Editing a nanobody against a RelE/ParE family toxin

A phenylalanine on a helix, with glutamates close by, is the landmark of this site. The target is a Flavobacterium toxin of the RelE/ParE family, part of a type II toxin-antitoxin system, and the binder is a nanobody. All structures and outcomes here are computed, and none has been checked by experiment.

Target sequence: MKRKHKFVITATATTDILEAFEYYEFAQSGLGIAFLQSLNLSYQSIDGSPEVYRKVFKNYRQAKLKRYPYVIVYYVKFNEIIVTRVFNTYQNPI

Starting nanobody: EVQLQASGGGLVQAGGSLRLSCAASGSEFEILRLAWYRQSPGKERELVAKSLPRRTKYADSVKGRFTISNDAAKNTVDLQMNSLKPEDTAVYYCNALPWSPGGRELDFDGVWGQGTQVTVSS

In silico complex, binder last:
């Protein structure tokens, strides 16, 4: 399936994702993959309708992952979606 | 595209050592997990060791005897096997889960290398 936008994952967001993957995958083989599957589905949803998610600060938007206590923080710039954080809501309550 | 090559197998006496290497080649990529598996005839493929970004995990049967490590000079992820036993005889495979931060699809089976035979004689 072709994406409508170019996704740009910042260094900070990349670190967030790697830490989440390692946490789940160390707990049980396959759980890290399941987390990444949920993340990819959320990327597809954001790509389809990036403006439907609530703004939380300036032009930054927040989309919750299903089944995982994480949120994706991003903004839209031209034809790009810039993912700046993927953080754990238990450690960063909202 | 990522390609893996496992090497370093051979015949060794019980109590001996071998070092297996998994070389990754292809496009620039991040590796989320690299794992070593083995398969004896008539048995299912089993996990031997896995390397995550900051952690490693070993099967109980090899803990204390096998060590996974990076070899930056060769650009490989190696499996040092010490105190080898006849029950370690198997074909050893490496498996990598490559990742792109913006990737839309993951190959959840990862990429498999061709196996390398390890035979431990008594």
């Amino acid at each position: 399936m072709k994406r409508k936008h170019k996704f740009v994952i910042t260094a900070t967001a990349t670190t967030d994702i790697l830490e989440a993957f390692e946490y789940y995958e160390f707990a049980q083989s396959g759980l890290g993959i399941a987390f990444l599957q949920s993340l990819n589905l959320s990327y597809q949803s954001i790509d389809g309708s990036p403006e439907v998610y609530r703004k939380v600060f300036k032009n930054y938007r927040q989309a919750k992952l299903k089944r995982y206590p994480y949120v994706i923080v991003y903004y839209v710039k031209f034809n790009e979606i810039i993912v700046t954080r993927v953080f754990n809501t238990y450690q960063n309550p909202i | 595209e990522v390609q893996l090559q496992a090497s370093g197998g051979g015949l060794v006496q019980a109590g001996g050592s071998l070092r297996l290497s998994c070389a990754a080649s292809g496009s620039e990529f991040e590796i989320l997990r690299l794992a070593w598996y083995r398969q004896s005839p008539g048995k299912e493929r089993e996990l031997v060791a896995k390397s995550l970004p900051r952690r490693t995990k070993y099967a109980d049967s090899v803990k204390g005897r096998f060590t996974i490590s990076n070899d930056a000079a060769k650009n490989t992820v190696d499996l040092q096997m010490n105190s080898l036993k006849p029950e370690d005889t198997a074909v050893y495979y490496c498996n990598a889960l490559p990742w792109s931060p913006g990737g839309r699809e993951l190959d959840f089976d990862g990429v498999w290398g061709q196996g390398t035979q390890v035979t431990v004689s008594s």

Numbering runs sequentially along each chain and follows no antibody scheme. At the start, the nanobody's CDR1 meets target F21 and E25, CDR2 lies along target E19, E22, E25 and F26, and CDR3 reaches from target I33 and L36 to R3. Every edit is to the nanobody, and each trial is compared with the baseline, the best design so far.

1. Problem: Do L32→Y, L52→V and F108→N together reduce predicted binding? Solution: Yes, they reduce it, and the starting design remains the baseline. Before the edits, L32 in CDR1 rests on target F21, L52 in CDR2 on target E22, E25 and F26, and F108 in CDR3 on target I33 and Q37. Afterwards the binder cannot be placed reliably, so the damage cannot be traced to one edit.

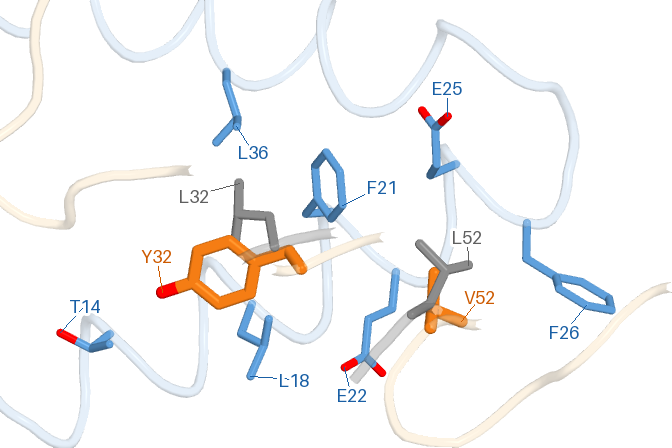
L52→V and L32→Y near target F21, E22, E25 and F26, with old side chains gray, new ones orange and target residues blue. The close-ups each come from a single predicted structure, whose polar contacts are dashed; the discussion ignores those that don't recur across predictions.

2. Problem: Describe the change in predicted affinity resulting from P53→Y. Solution: Predicted affinity rises, and this becomes the baseline. The CDR2 proline touches only target E22, whereas tyrosine also covers target L18 and E19 and makes a backbone hydrogen bond to E22. The broad ring's coverage of the helix probably outweighs two losses: binder K50's hydrogen bond to target S29 and binder R54's salt bridge with E22.

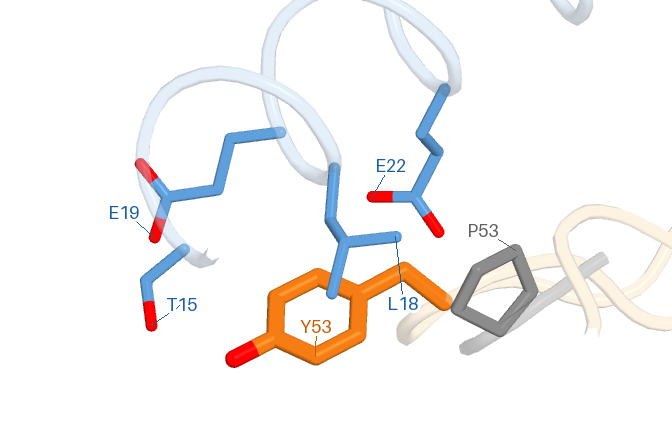
P53→Y beside target T15, L18, E19 and E22.

3. Problem: Would a variant with Y53→F, R55→G and P101→L be expected to bind less well than the baseline? Solution: Yes, far less well, and it is dropped. In the baseline, Y53 and R55 both meet target E22, R55 also lies on target F26, and P101 in CDR3 touches target I9 and T14. The variant has no dependable modelled placement. A missing hydroxyl, a more flexible CDR2 or a reshaped CDR3 could each contribute.

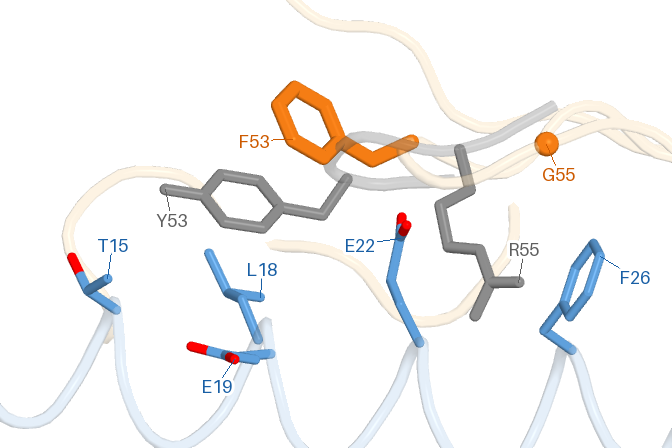
Y53→F and R55→G near target L18, E19, E22 and F26.

4. Problem: Do L32→W and R54→Y reduce predicted binding? Solution: Yes, sharply, so the baseline stays. The edits replace a leucine resting on target F21 and a CDR2 arginine that forms a salt bridge with target E19. The two bulky rings may be hard to accommodate, but the predicted arrangement is too uncertain to show this.

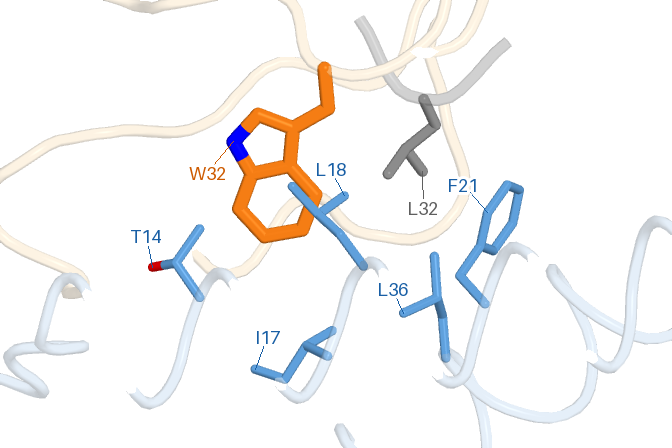
L32→W near target I17, L18, F21 and L36.

5. Problem: How does predicted affinity respond to G103→D? Solution: It holds steady, and the edit is not kept. This CDR3 glycine only grazes target R3 and N40. Aspartate adds a backbone hydrogen bond to N40, which apparently brings little net benefit at the edge of the interface.

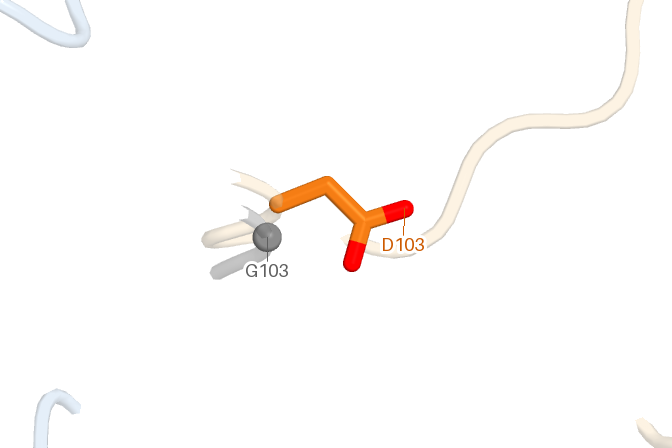
G103→D, with no target residue close enough to be drawn.

6. Problem: Would R33→N, K57→L and W99→L leave the binder weaker than the baseline in prediction? Solution: No, it fares about as well, and the baseline is unchanged. Position 33 in CDR1 trades its salt bridge with target E25 for contact with target F21, while binder K50 takes over the bridge, possibly compensating. L57 in CDR2 lies on target F26 as the lysine does. In CDR3, L99 keeps target I17 but gives up the tryptophan's contacts with T14 and L18.

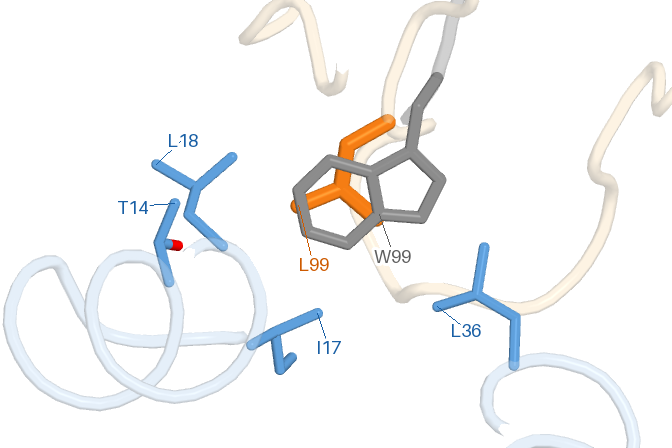
W99→L near target T14, I17, L18 and L36.

7. Problem: Do R54→Y, R104→F and L106→I reduce predicted binding? Solution: Yes, they reduce it, and none is kept. In the baseline, R54 pairs with target E19, while in CDR3 R104 meets target M1 and R3 and L106 rests on target L36. No trustworthy complex emerges for the variant. R54→Y also appears in trial 4, which makes it a suspect, though it has company both times.

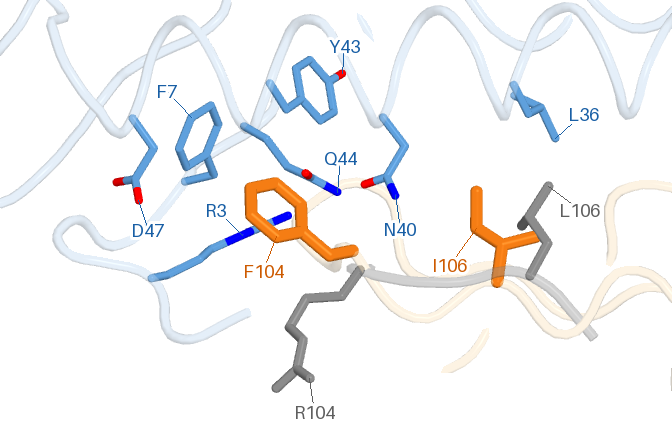
R104→F and L106→I near target R3, L36, N40 and Y43.

8. Problem: Describe the effect of R55→M on predicted affinity. Solution: Predicted affinity is essentially unchanged, and arginine stays. Methionine reproduces both the backbone hydrogen bond to target E22 and the packing against target E22 and F26. This CDR2 position seems to work through its backbone and a long side chain, with little need for charge.

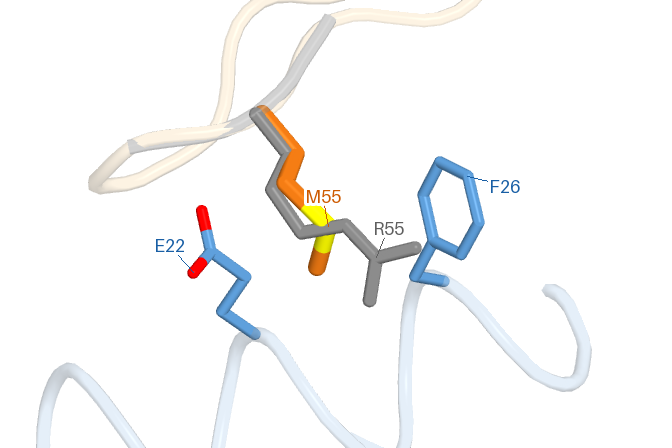
R55→M beside target E22 and F26.

9. Problem: Would the variant with Y53→H and E105→T be expected to bind less well than the baseline? Solution: Yes, less well, and it is set aside. Y53 covers target L18, E19 and E22, whereas E105 in CDR3 has no lasting contact. The smaller, more polar histidine is thus the likelier cause, but the edits are not separated and the variant's position on the target is unresolved.

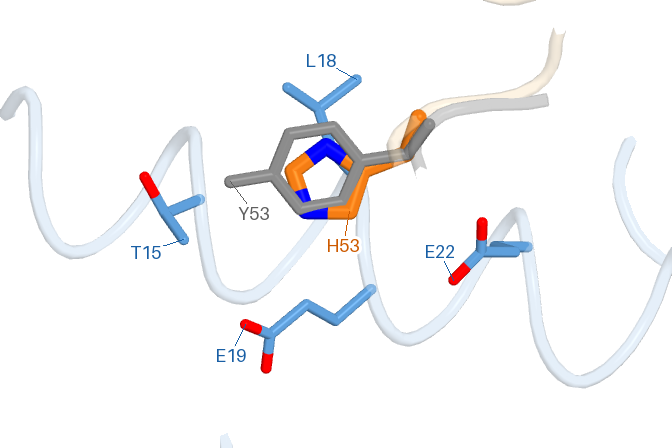
Y53→H near target T15, L18, E19 and E22.

10. Problem: Do E30→R and R104→S reduce predicted binding? Solution: No, they increase it, and both enter the baseline. Position 30 in CDR1 stays peripheral, brushing target L18 and now T14. S104 gives up the arginine's contacts with target M1 and R3 for a backbone hydrogen bond to target N40, and binder P101 gains one to target Y43. Removing a positive charge beside R3 may help, as may adding one near an acidic helix.

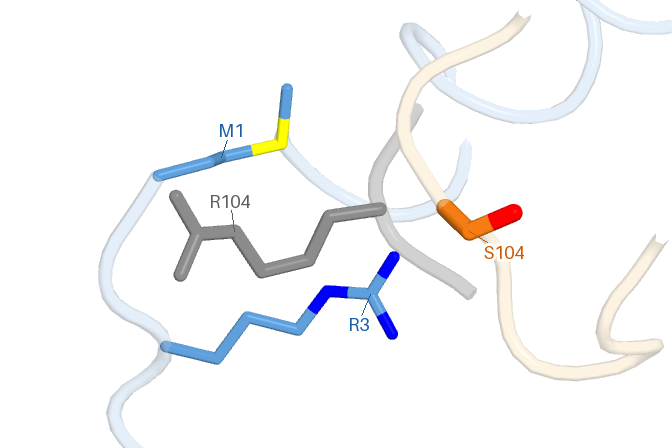
R104→S near target M1 and R3.

11. Problem: What happens to predicted affinity with L52→Q and Y53→H? Solution: It falls, and the baseline stands. Q52 touches target F21 and E25 but loses the leucine's contacts with E22 and F26, and H53 no longer reaches target L18. Binder R55 gains a salt bridge with E22, but binder R33 loses its bridge to E25 and binder L97 leaves F21. The more polar pair seems to cover the helix less well.

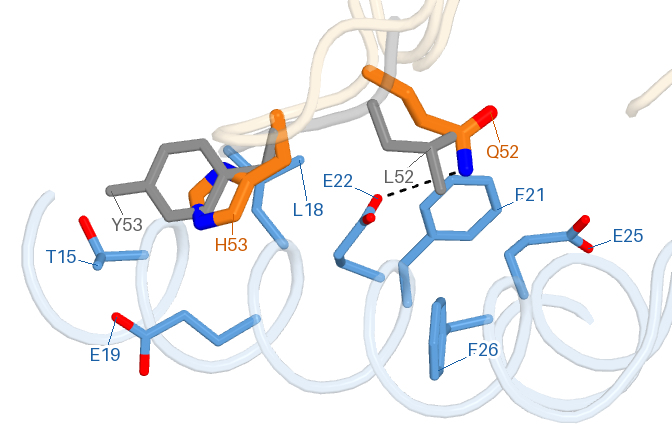
Y53→H and L52→Q near target L18, F21, E22, E25 and F26.

12. Problem: Would R54→L with F108→N be predicted to bind less well than the baseline? Solution: No, about as well, and neither edit is adopted. L54 loses the salt bridge with target E19 but keeps the backbone hydrogen bond to target E22. N108 retains target I33 but not Q37, and binder P101 loses its bond to target Y43. The E19 bridge appears dispensable, so its loss alone is unlikely to explain trials 4 and 7.

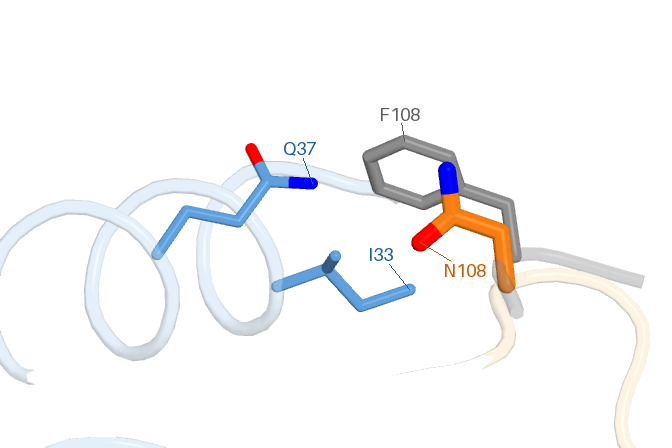
F108→N beside target I33 and Q37.

13. Problem: Does W99→L on its own reduce predicted binding? Solution: No, it increases it, giving a new baseline. Tryptophan touches target T14, I17, L18 and L36, and leucine only T14 and I17. However, binder L32 now reaches L18, binder R33 meets target F21, and binder K50 bonds to the backbone of target E25. The smaller side chain may let these neighbours settle closer, although binder P101 and S104 lose their hold on target I9, Y43 and N40. Trial 6 carries the same edit without a gain, but with other edits and an earlier baseline.

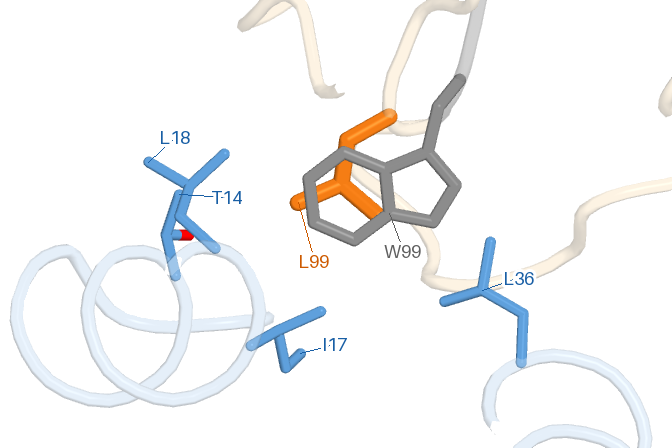
W99→L beside target T14, I17, L18 and L36.

14. Problem: Describe the change in predicted affinity from R30→N, L32→M and G103→M. Solution: Predicted affinity falls steeply, and the edits are discarded. N30 loses the arginine's contact with target T14, M32 keeps the leucine's partners, and M103 adds packing on target L36 and Y43. Elsewhere, binder R33 and K50 lose their polar links to target E25 and S29. The new packing may displace the binder, but no single edit can be blamed.

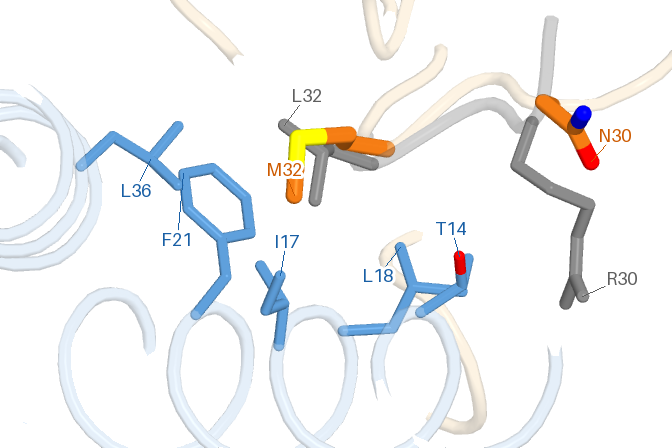
L32→M and R30→N near target T14, L18, F21 and L36.

15. Problem: Would a variant with K57→I, E105→P and D107→S be expected to bind less well than the baseline? Solution: No, it is predicted to bind better, and all three carry forward. I57 stays on target F26 but drops the lysine's hydrogen bond to its backbone. P105 loses a backbone hydrogen bond to target N40, and position 107 has no stable contact before or after. Binder R33 and K50 also lose links to target E25. The contacts do not explain the gain, though proline might stiffen CDR3.

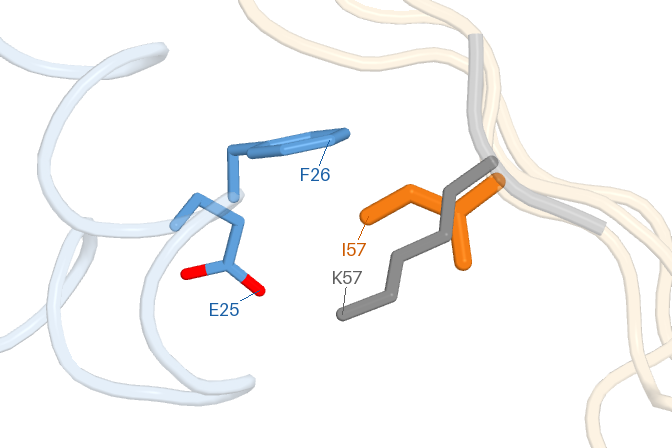
K57→I beside target E25 and F26.

16. Problem: Do I31→L, R33→S and F108→Y reduce predicted binding? Solution: No, they increase it, and the baseline takes all three. Position 31 in CDR1 still only skims target L18, and S33 largely withdraws from target F21. Y108 keeps target I33, L36 and Q37 but leaves N40. Binder P105 now rests on L36, while binder K50 loses its bond to target S29. A better-seated CDR3 is a possible cause, with the credit undivided among the edits.

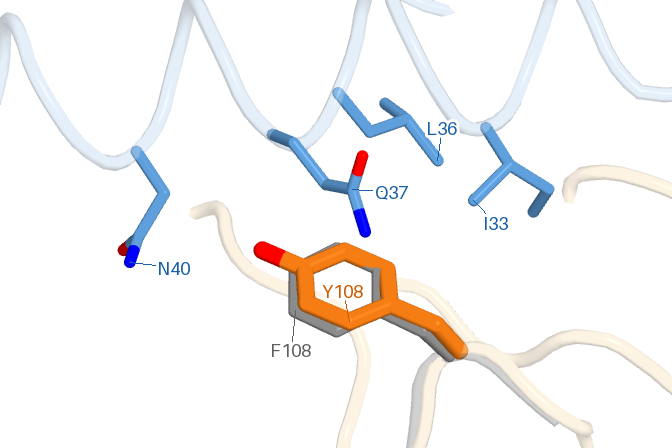
F108→Y near target I33, L36, Q37 and N40.

17. Problem: How does predicted affinity change with L32→F and S104→Y? Solution: It falls, so the baseline is retained. F32 adds target I17 to the leucine's L18, F21 and L36. Y104 swaps serine's hydrogen bond with target N40 for one with target R3 and lies against R3, N40 and Y43, while binder G102 loses its backbone bond to R3. The larger rings touch more of the target but may crowd it.

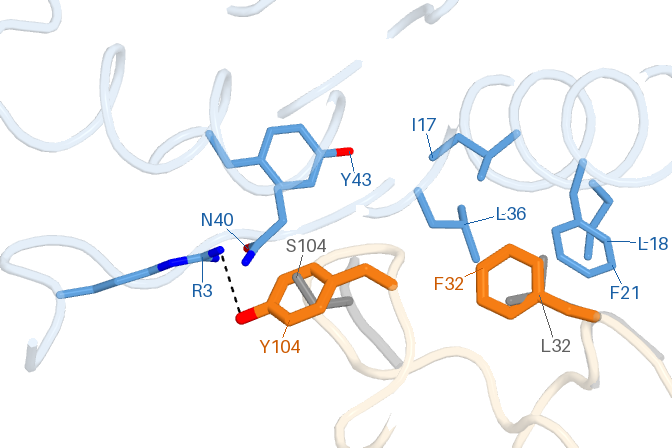
L32→F and S104→Y near target R3, I17, F21, N40 and Y43.

18. Problem: Would L32→N with G102→N be predicted to bind less well than the baseline? Solution: Yes, much less well, and both are rejected. N32 keeps target L18 and F21 but loses L36. In CDR3, N102 touches target F7 in place of glycine's backbone bond to target R3. Binder L52 and L99 also slip off target F21 and I17, respectively. A polar amide in this hydrophobic patch and the loss of a flexible glycine are both plausible costs.

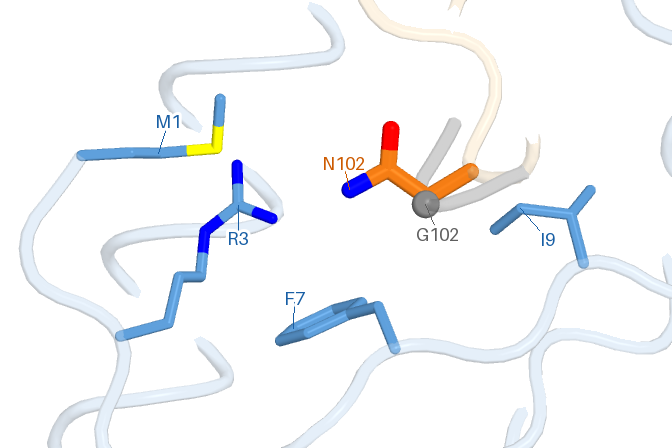
G102→N near target M1, R3, F7 and I9.

The best design overall comes from trial 16, and its predicted binding is far better than the start's, with a confidently modelled interface. It carries E30→R, I31→L, R33→S, P53→Y, K57→I, W99→L, R104→S, E105→P, D107→S and F108→Y.

Final nanobody: EVQLQASGGGLVQAGGSLRLSCAASGSEFRLLSLAWYRQSPGKERELVAKSLYRRTIYADSVKGRFTISNDAAKNTVDLQMNSLKPEDTAVYYCNALPLSPGGSPLSYDGVWGQGTQVTVSS

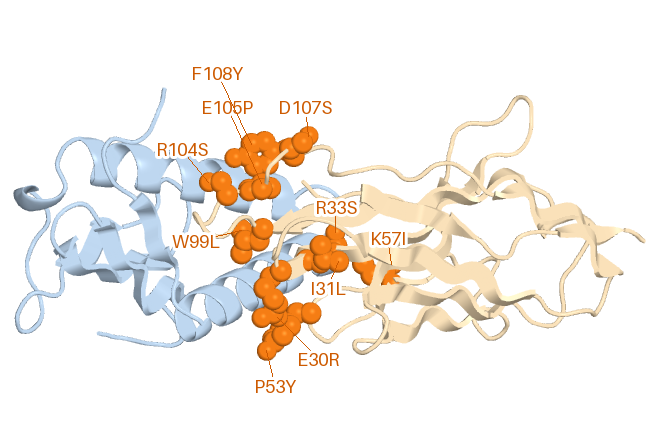
The whole final complex, with the target pale blue, the binder pale orange and side chains that differ from the start as orange spheres.

The predictions favor medium-sized hydrophobic side chains around target I17, L18 and F21, supplied by binder leucines 32, 52, 97 and 99. Every trial that replaces L32 fares worse, though always alongside other edits. Along target L18, E19 and E22, they favor tyrosine at binder position 53, with backbone hydrogen bonds from positions 53 to 55 to E22. Binder K50 pairs with target E25 and I57 rests on target F26, while the charges at binder positions 33, 54 and 55 appear optional.

In CDR3, the favored design places P105 on target L36 and Y108 across target I33, L36 and Q37, with the small G102 and S104 hydrogen bonding to target R3 and N40. The predictions argue against tryptophan at binder position 99 and, less directly, against rings at 32, 54 and 104, glutamine at 52 and histidine at 53. Extra contacts are a poor guide here when they come at the expense of neighbouring ones.